Client: The target is an SMI1 / KNR4 family (SUKH-1) protein from Micromonosporaceae.

Target sequence: MGSIAEDLGVALDGCLGLSDDDIQRVAEDQSVGRLPGRYVEFLQVMGRKAGRLLAGTDAFYLDILGLKQEASDVLAENSVGDLIQDGSVVFAMHQGCQVYWLPGSALDDPPVFMYQEGDRGVSKVWGSFTEFLRYERARLS

Starting minibinder: DEEEIERRRERRRKFSPFSVLYFKIERLFEALLEDDDISSAERFFIIIIRKVLTAVHEIVYELVFR

In silico complex, binder last:
Amino acid sequence: MGSIAEDLGVALDGCLGLSDDDIQRVAEDQSVGRLPGRYVEFLQVMGRKAGRLLAGTDAFYLDILGLKQEASDVLAENSVGDLIQDGSVVFAMHQGCQVYWLPGSALDDPPVFMYQEGDRGVSKVWGSFTEFLRYERARLS
Amino acid sequence: DEEEIERRRERRRKFSPFSVLYFKIERLFEALLEDDDISSAERFFIIIIRKVLTAVHEIVYELVFR
């Protein structure tokens, strides 16, 4: 309906996005043929920085490159390596111990899963990527 | 550049037990605030303590662990 920035109520003056070449680099790094559409919109608008949104989290370029491998290593160390699949997009990691991923690219706005180190399975689920971003936006209040 | 990112990740992994401990404590405070048995004064005090702990954790992480 509207842009992702309008949906979140985020001021554009705090955002810096990625070029198409950089977004393609992200898809290649995640070893997927395509990224979910709402995640692409996120990257286009704020993939380099997003003001206070997700500040301090590894969610922005270049910090997201190599993140899927790092996340896989963390999950393997905790005997939960099967939580993410080949088609998953690992889009953020917080403080090296909270891993966030999209399970696949089939849906435009897929759910978000989070694993917190120490847990024996998925720690938290949001019904969509947009819902996840709204949750994080609300925490800034 | 790339080596710097990798060193940051290694440092974060080495010291992740401190972050995990903080998140476990935060989860405990969250559970306490969802309990209907605490008084309004206790709730207010817990909220203040949570805000202080979060601020301290964020400062320490930004200065030491990044």

Consultant: Every structure and change in binding discussed here is computed, and none is measured.

Client: What happens with Phe23 to Ala and Arg66 to Gln in the binder?

Consultant: Predicted binding is weaker. Phe23 rests against the target's His94, Gln95, Cys97 and Gln98, while Arg66 has no regular partner. The variant has no reliable placement, perhaps because this design depends on the ring that alanine removes.

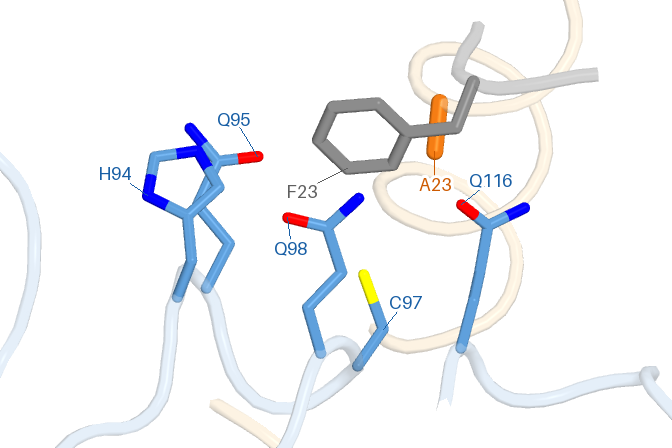
Phe23 to Ala near His94, Gln95, Cys97 and Gln98, with the old side chain gray, the new one orange and target residues blue. Only one of the repeated predictions is pictured each time, with dashes for its possible hydrogen bonds; the description keeps to bonds found in a majority of the models.

Client: And Phe23 to Glu, Arg27 to Lys and Tyr61 to His?

Consultant: That ranks lower than the incumbent, still the starting design. Lysine keeps the charge Arg27 offers target Asp119, but glutamate puts a charge where a hydrophobic ring sat, and histidine shortens Tyr61's reach toward target Gln95. Where the variant sits is uncertain.

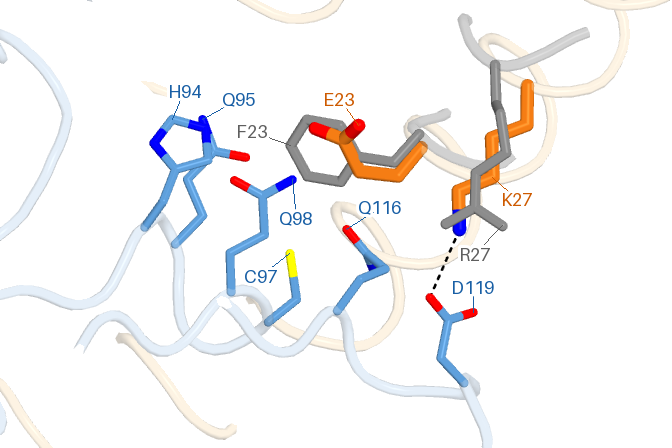
Phe23 to Glu and Arg27 to Lys, with target His94, Gln95, Cys97, Gln98 and Asp119.

Client: What about Asp1 to Asn, Ile5 to Leu, Val20 to Arg and Arg27 to Ala?

Consultant: These are expected to hurt, and no clear binding mode emerges. Asp1 and Ile5 only graze the target. Likelier causes are crowding where Val20 meets target Cys97 and Glu117, or losing the salt bridge to Asp119.

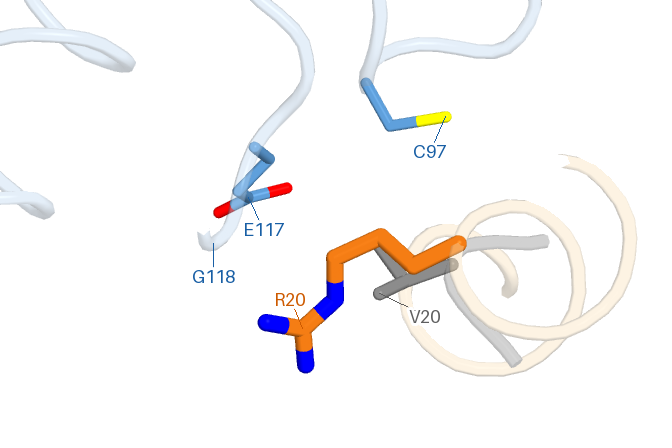
Val20 to Arg beside target Cys97, Glu117 and Gly118.

Client: Suppose we make Arg27 to Asn and His57 to Leu.

Consultant: Predicted binding is much weaker, with no settled placement. Neutral asparagine cannot form a salt bridge with target Asp119, and leucine cannot reproduce His57's hydrogen bond to target Gln95. Either loss could contribute.

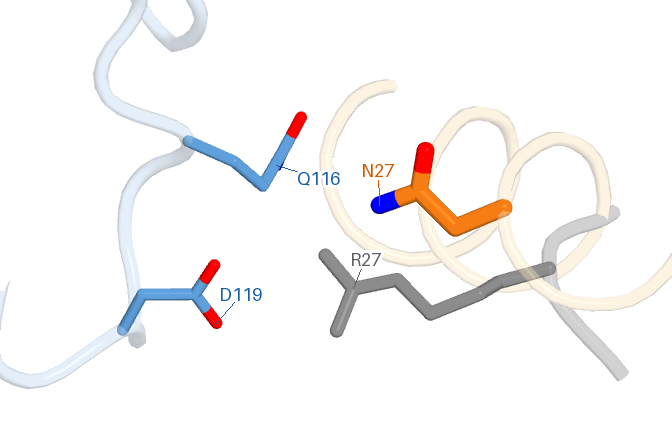
Arg27 to Asn near target Gln116 and Asp119.

Client: How do Phe23 to His and Tyr61 to Phe fare?

Consultant: They rank far lower. Both positions keep a ring, but 23 becomes more polar and 61 loses its hydroxyl, each beside target Gln95. The variant docks ambiguously, so aromatic character alone seems insufficient here.

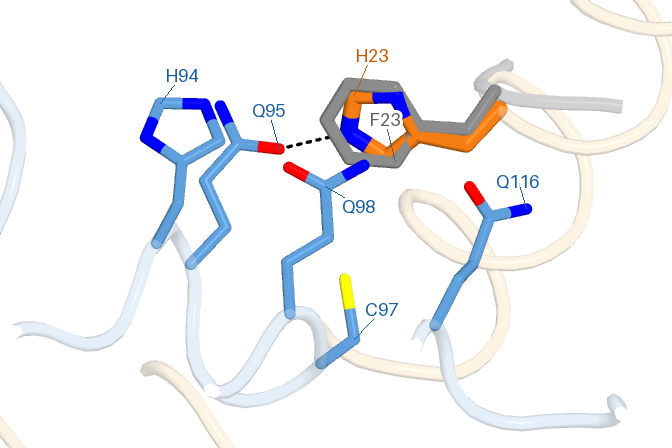
Phe23 to His among target His94, Gln95, Cys97 and Gln98.

Client: Next is Arg13 to Lys, Lys24 to Arg and Tyr61 to Lys.

Consultant: The set is expected to hurt badly. Arg13 forms salt bridges with target Glu77 and Glu117 and hydrogen-bonds to the Gly96 backbone, a network lysine's single amino group may not span. Tyr61's ring also goes, while Lys24 only skims target Gln116. The new contacts are unresolved.

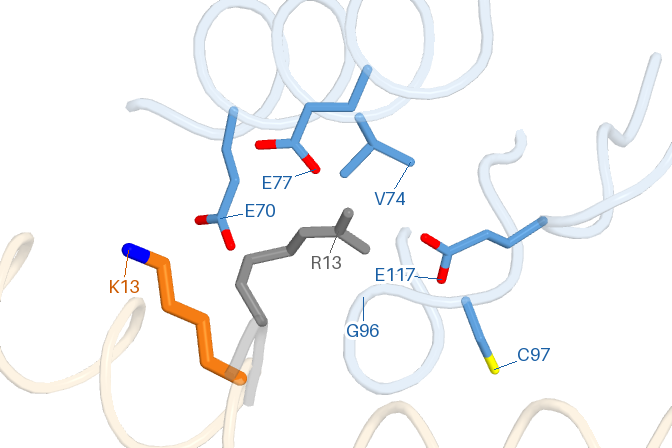
Arg13 to Lys, with target Val74, Glu77, Gly96 and Glu117.

Client: What of Ile5 to Met, Phe23 to Ala and Lys24 to Arg?

Consultant: The design ranks far lower and lacks a dependable fit. Ile5 and Lys24 make only marginal contact, so suspicion falls on the lost Phe23 ring, though this step doesn't isolate it.

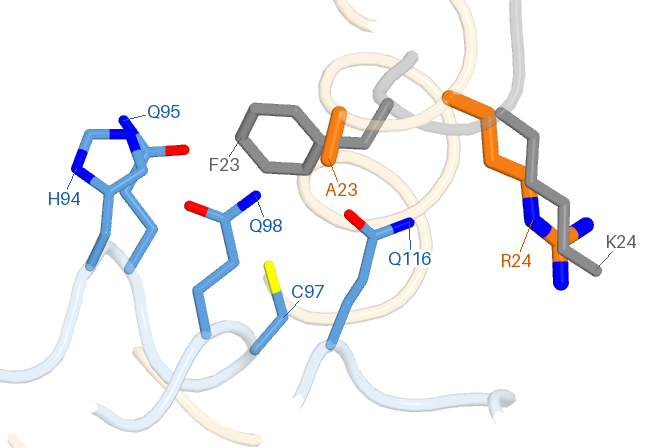
Phe23 to Ala and Lys24 to Arg, with target His94, Gln95, Cys97, Gln98 and Gln116.

Client: And Arg8 to Glu, Arg12 to Ala, Ser16 to Val and Phe23 to Leu?

Consultant: Predicted binding is about unchanged, so the incumbent stays. The binder relocates, giving up the salt bridges from Arg8 and Arg12 to target Asp63 and Asp58. Glu8 now pairs with target Lys124, Ala12 meets Val122, Val16 meets Phe113 and Val122, and Leu23 lies against Pro103, Leu107 and Pro111. Fewer positive charges may suit this greasier surface better than the acidic one.

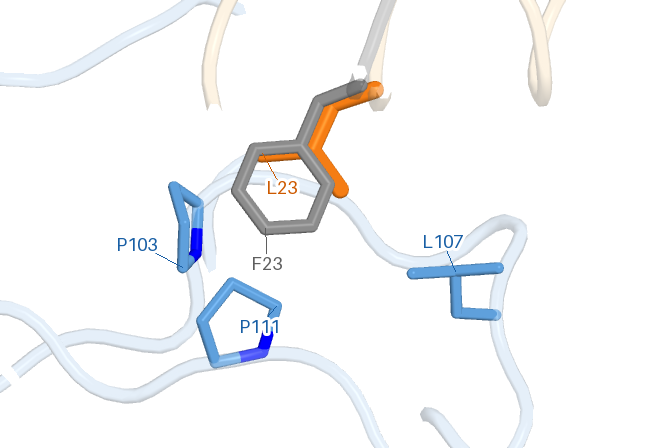
Phe23 to Leu by target Pro103, Leu107 and Pro111, with the old binder superimposed on the new pose.

Client: What do Arg9 to Asn, Arg12 to Glu and Phe23 to Gly do?

Consultant: They make predicted binding much weaker, leaving the placement unclear. Arg9 hydrogen-bonds to the target backbone at Asp63 and Leu65, probably beyond asparagine's reach. Glu12 could repel target Asp58, and glycine removes the ring while tending to loosen helices.

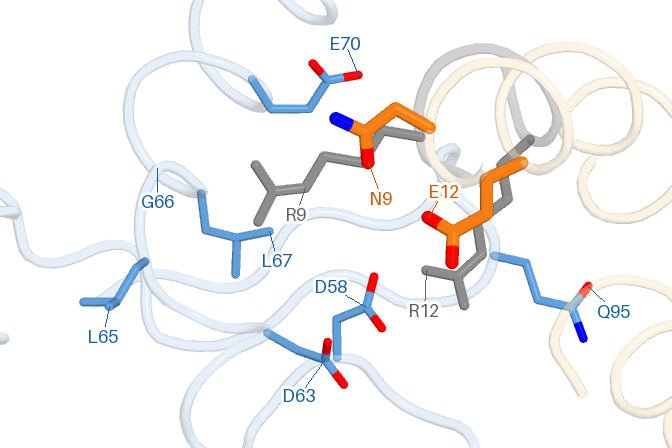
Arg12 to Glu and Arg9 to Asn, overlaid on the earlier pose, with target Asp58, Asp63, Leu65 and Glu70.

Client: Consider Ile5 to Val, Arg9 to Phe, Arg12 to Ala and Phe23 to Met.

Consultant: That ranks far lower, with no trustworthy complex. Valine trims a peripheral contact and methionine stays hydrophobic, but removing Arg9 and Arg12 plausibly leaves the target's Asp58 and Glu70 region short of complementary charge.

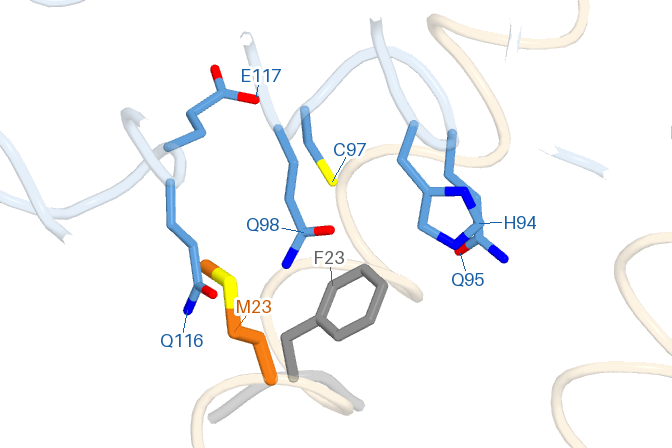
Phe23 to Met, overlaid on the earlier pose, with target His94, Gln95, Cys97 and Gln98.

Client: How about Asp1 to Met with Phe23 to Ala?

Consultant: The pair is expected to hurt considerably, and the binder finds no definite position. Asp1 merely brushes target Leu62, which again suggests that the starting design relies on Phe23.

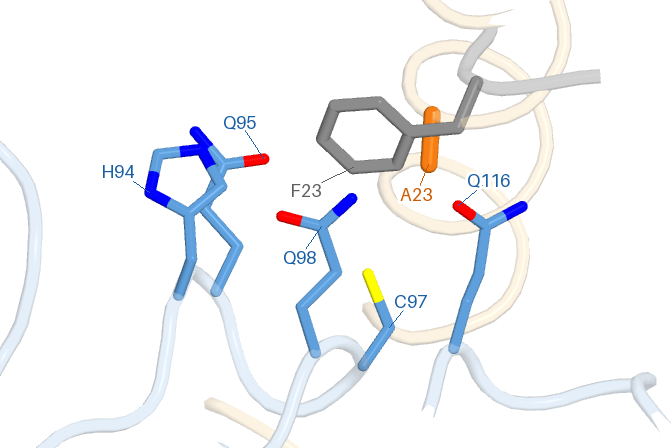
Phe23 to Ala beside target His94, Gln95, Cys97 and Gln98.

Client: And Glu3 to Leu, Ser16 to Ala, Tyr22 to His and Ala41 to Glu?

Consultant: Predicted binding is stronger, making this the incumbent. Ser16 hardly reaches target Cys97 and Glu117, whereas Ala16 nestles against Gly96. A small, helix-favoring side chain may suit that close approach, though the other replacements, which have no lasting target contact, could contribute. Binder Arg12 gains contact with target Glu70, and binder Phe15 meets Gln95 as Phe23 leaves it.

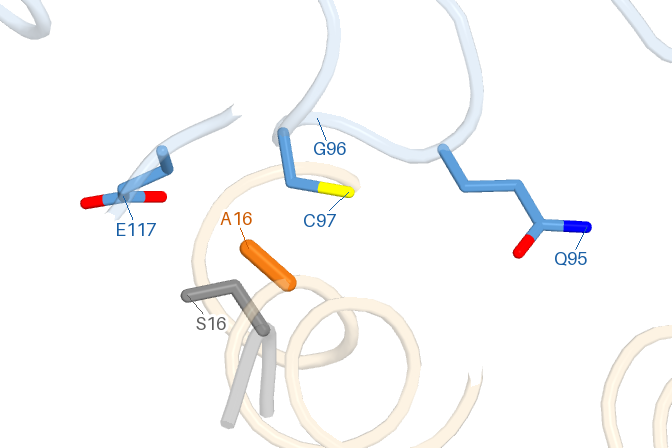
Ser16 to Ala, with target Gln95, Gly96, Cys97 and Glu117.

Client: What follows from Val20 to Gln, Phe23 to Ala and His57 to Phe?

Consultant: The design ranks higher, and all three carry forward. Their own contacts shrink, so they don't explain it. Gln20 only grazes target Cys97 and Glu117, Ala23 keeps just Gln116, and Phe57 loses the hydrogen bond to Gln95. Elsewhere, binder Arg9, Arg12 and Ser19 gain contact with target Asp73, Met93 and Cys97, respectively. The first helix may settle differently, and Phe23 is evidently dispensable in this background.

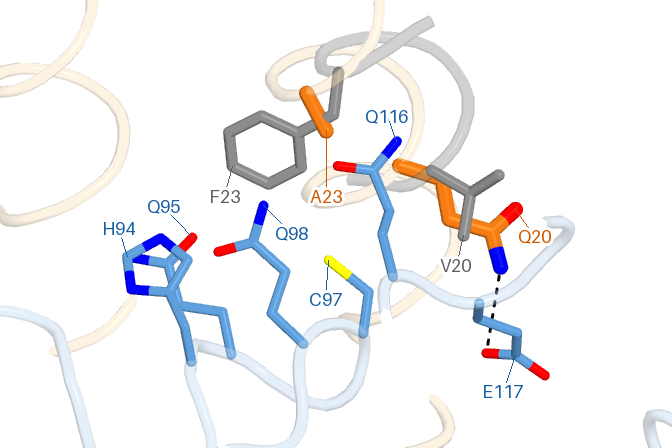
Phe23 to Ala and Val20 to Gln, with target His94, Cys97, Gln98, Gln116 and Glu117.

Client: Now Arg8 to Tyr, Arg13 to Gln, Gln20 to Tyr and Glu30 to Asn?

Consultant: Against the new incumbent, predicted binding is much weaker and the arrangement uncertain. Gln13 cannot keep the salt bridges to target Glu77 and Glu117, and Tyr8 may lose arginine's hydrogen bond to the target's Leu62 backbone. Tyr20 could crowd the interface, while Glu30 has no regular partner to lose.

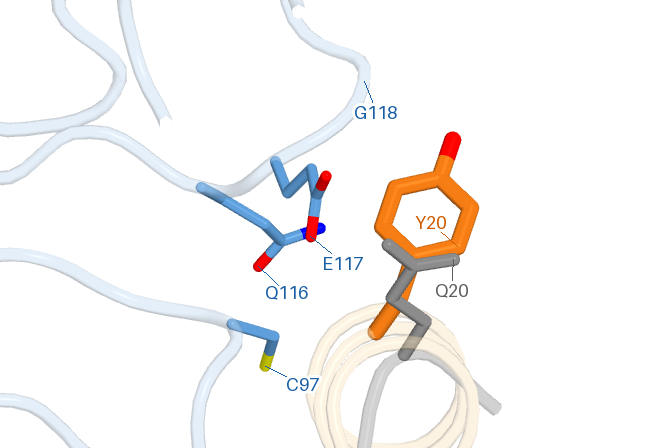
Gln20 to Tyr, overlaid on the earlier pose, with target Cys97, Gln116 and Glu117.

Client: What about Asp1 to Tyr, Ile5 to Leu, Ser19 to Lys and Ala23 to Arg?

Consultant: They rank far lower, without a convincing fit. In the incumbent, Asp1 pairs with target Arg25, Ile5 touches Leu65, Ser19 hydrogen-bonds to Gln95 and Ala23 meets Gln116. Long, charged side chains at 19 and 23 may not fit where small ones sit.

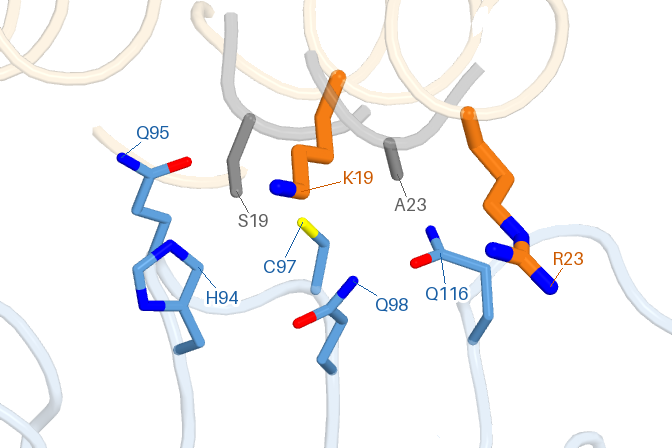
Ser19 to Lys and Ala23 to Arg, with target Gln95, Cys97 and Gln116.

Client: And Arg12 to Phe with Phe57 to Leu?

Consultant: These are expected to hurt severely, with no clear docking. Arg12 forms salt bridges with target Asp58 and Glu70 and lies against Met93 and Gly96. Phenylalanine offers bulk without charge, probably the main cost, since Phe57 scarcely meets the target.

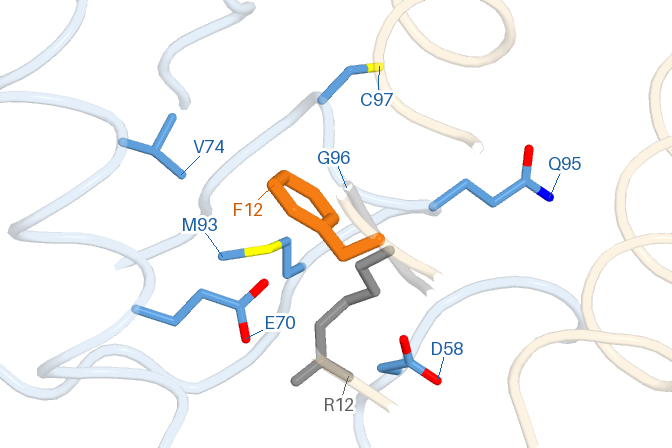
Arg12 to Phe, overlaid on the earlier pose, with target Asp58, Glu70, Met93 and Gly96.

Client: How do Ser39 to Gly and Glu58 to Asn compare?

Consultant: They rank higher and join the incumbent. In the second helix, Glu58 pairs with target Arg52 and touches Ala55. Asn58 instead hydrogen-bonds to the Ala55 backbone and to Gln95, and rests on Gly56. A shorter, neutral amide seems to suit this pocket, although position 39, in a loop without steady target contact, could also matter. Binder Asp1 loses its salt bridge to target Arg25.

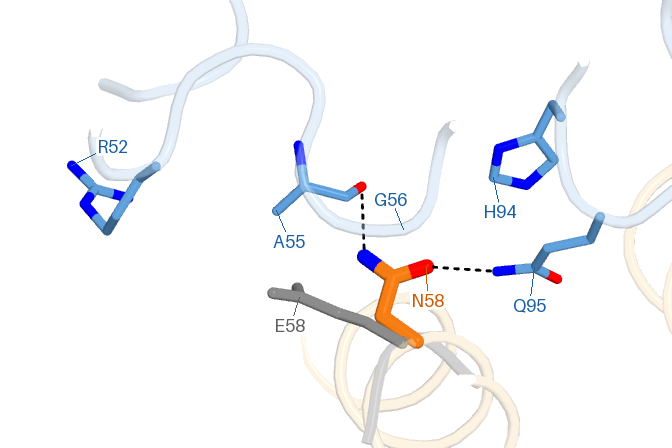
Glu58 to Asn, with target Arg52, Ala55, Gly56 and Gln95.

Client: What happens with Ser19 to Gly and Ile46 to Ser?

Consultant: Predicted binding is weaker. Gly19 loses serine's hydrogen bond to target Gln95 and keeps only faint contact with it and Cys97. Position 46 has no steady target contact either way, but serine there might destabilize the binder's fold.

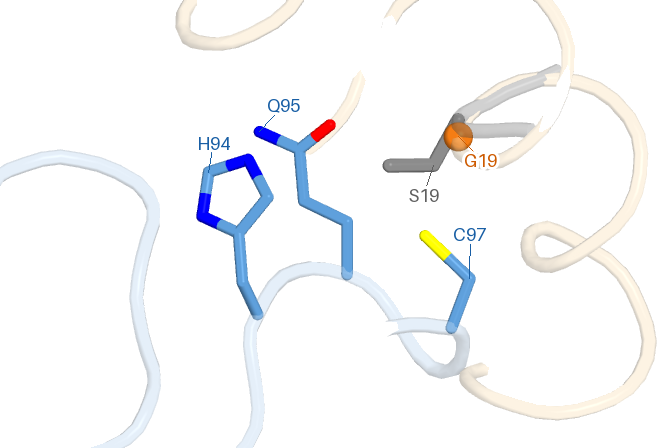
Ser19 to Gly, with target His94, Gln95 and Cys97.

Client: Which design comes out best overall?

Consultant: The incumbent that gained Gly39 and Asn58. It ranks far higher than the start, with a confidently predicted interface.

Final sequence: DELEIERRRERRRKFAPFSQLHAKIERLFEALLEDDDIGSEERFFIIIIRKVLTAVFNIVYELVFR

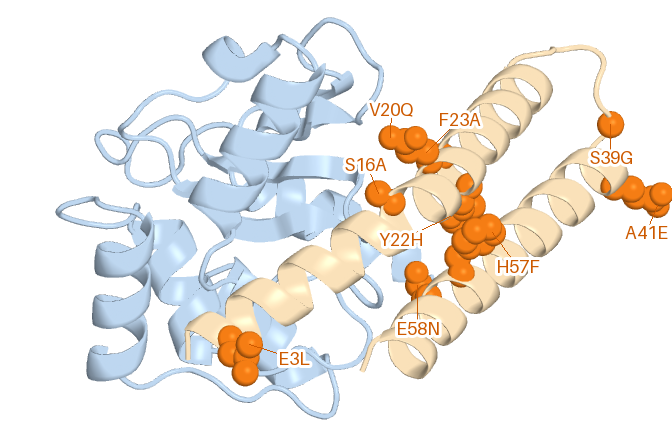
The final complex, with the target pale blue, the binder pale orange and side chains that differ from the start as orange spheres.

Client: So what does this target want from a binder?

Consultant: The predictions favor arginines along the first helix, facing acidic target residues: Arg8 at Asp63, Arg9 at Glu70 and Asp73, Arg12 at Asp58 and Glu70, Arg13 at Glu77 and Glu117, and Arg27 at Asp119. Binder Ile5 adds hydrophobic contact with target Leu65.

Around the target's Gln95 and Gly96, they favor a small Ala16, hydrogen-bonding Ser19 and Asn58, and aromatic Phe15 and Tyr61, whose side chain also meets target Asp58. Position 23 depends on context: the start appears to need its ring, while the best design has alanine alongside Gln20 and Phe57.

They disfavor removing or reversing the positive charges, putting glycine or lysine at 19, and placing arginine or tyrosine at 20. Since the replacements all come in groups, each single-position preference remains an inference.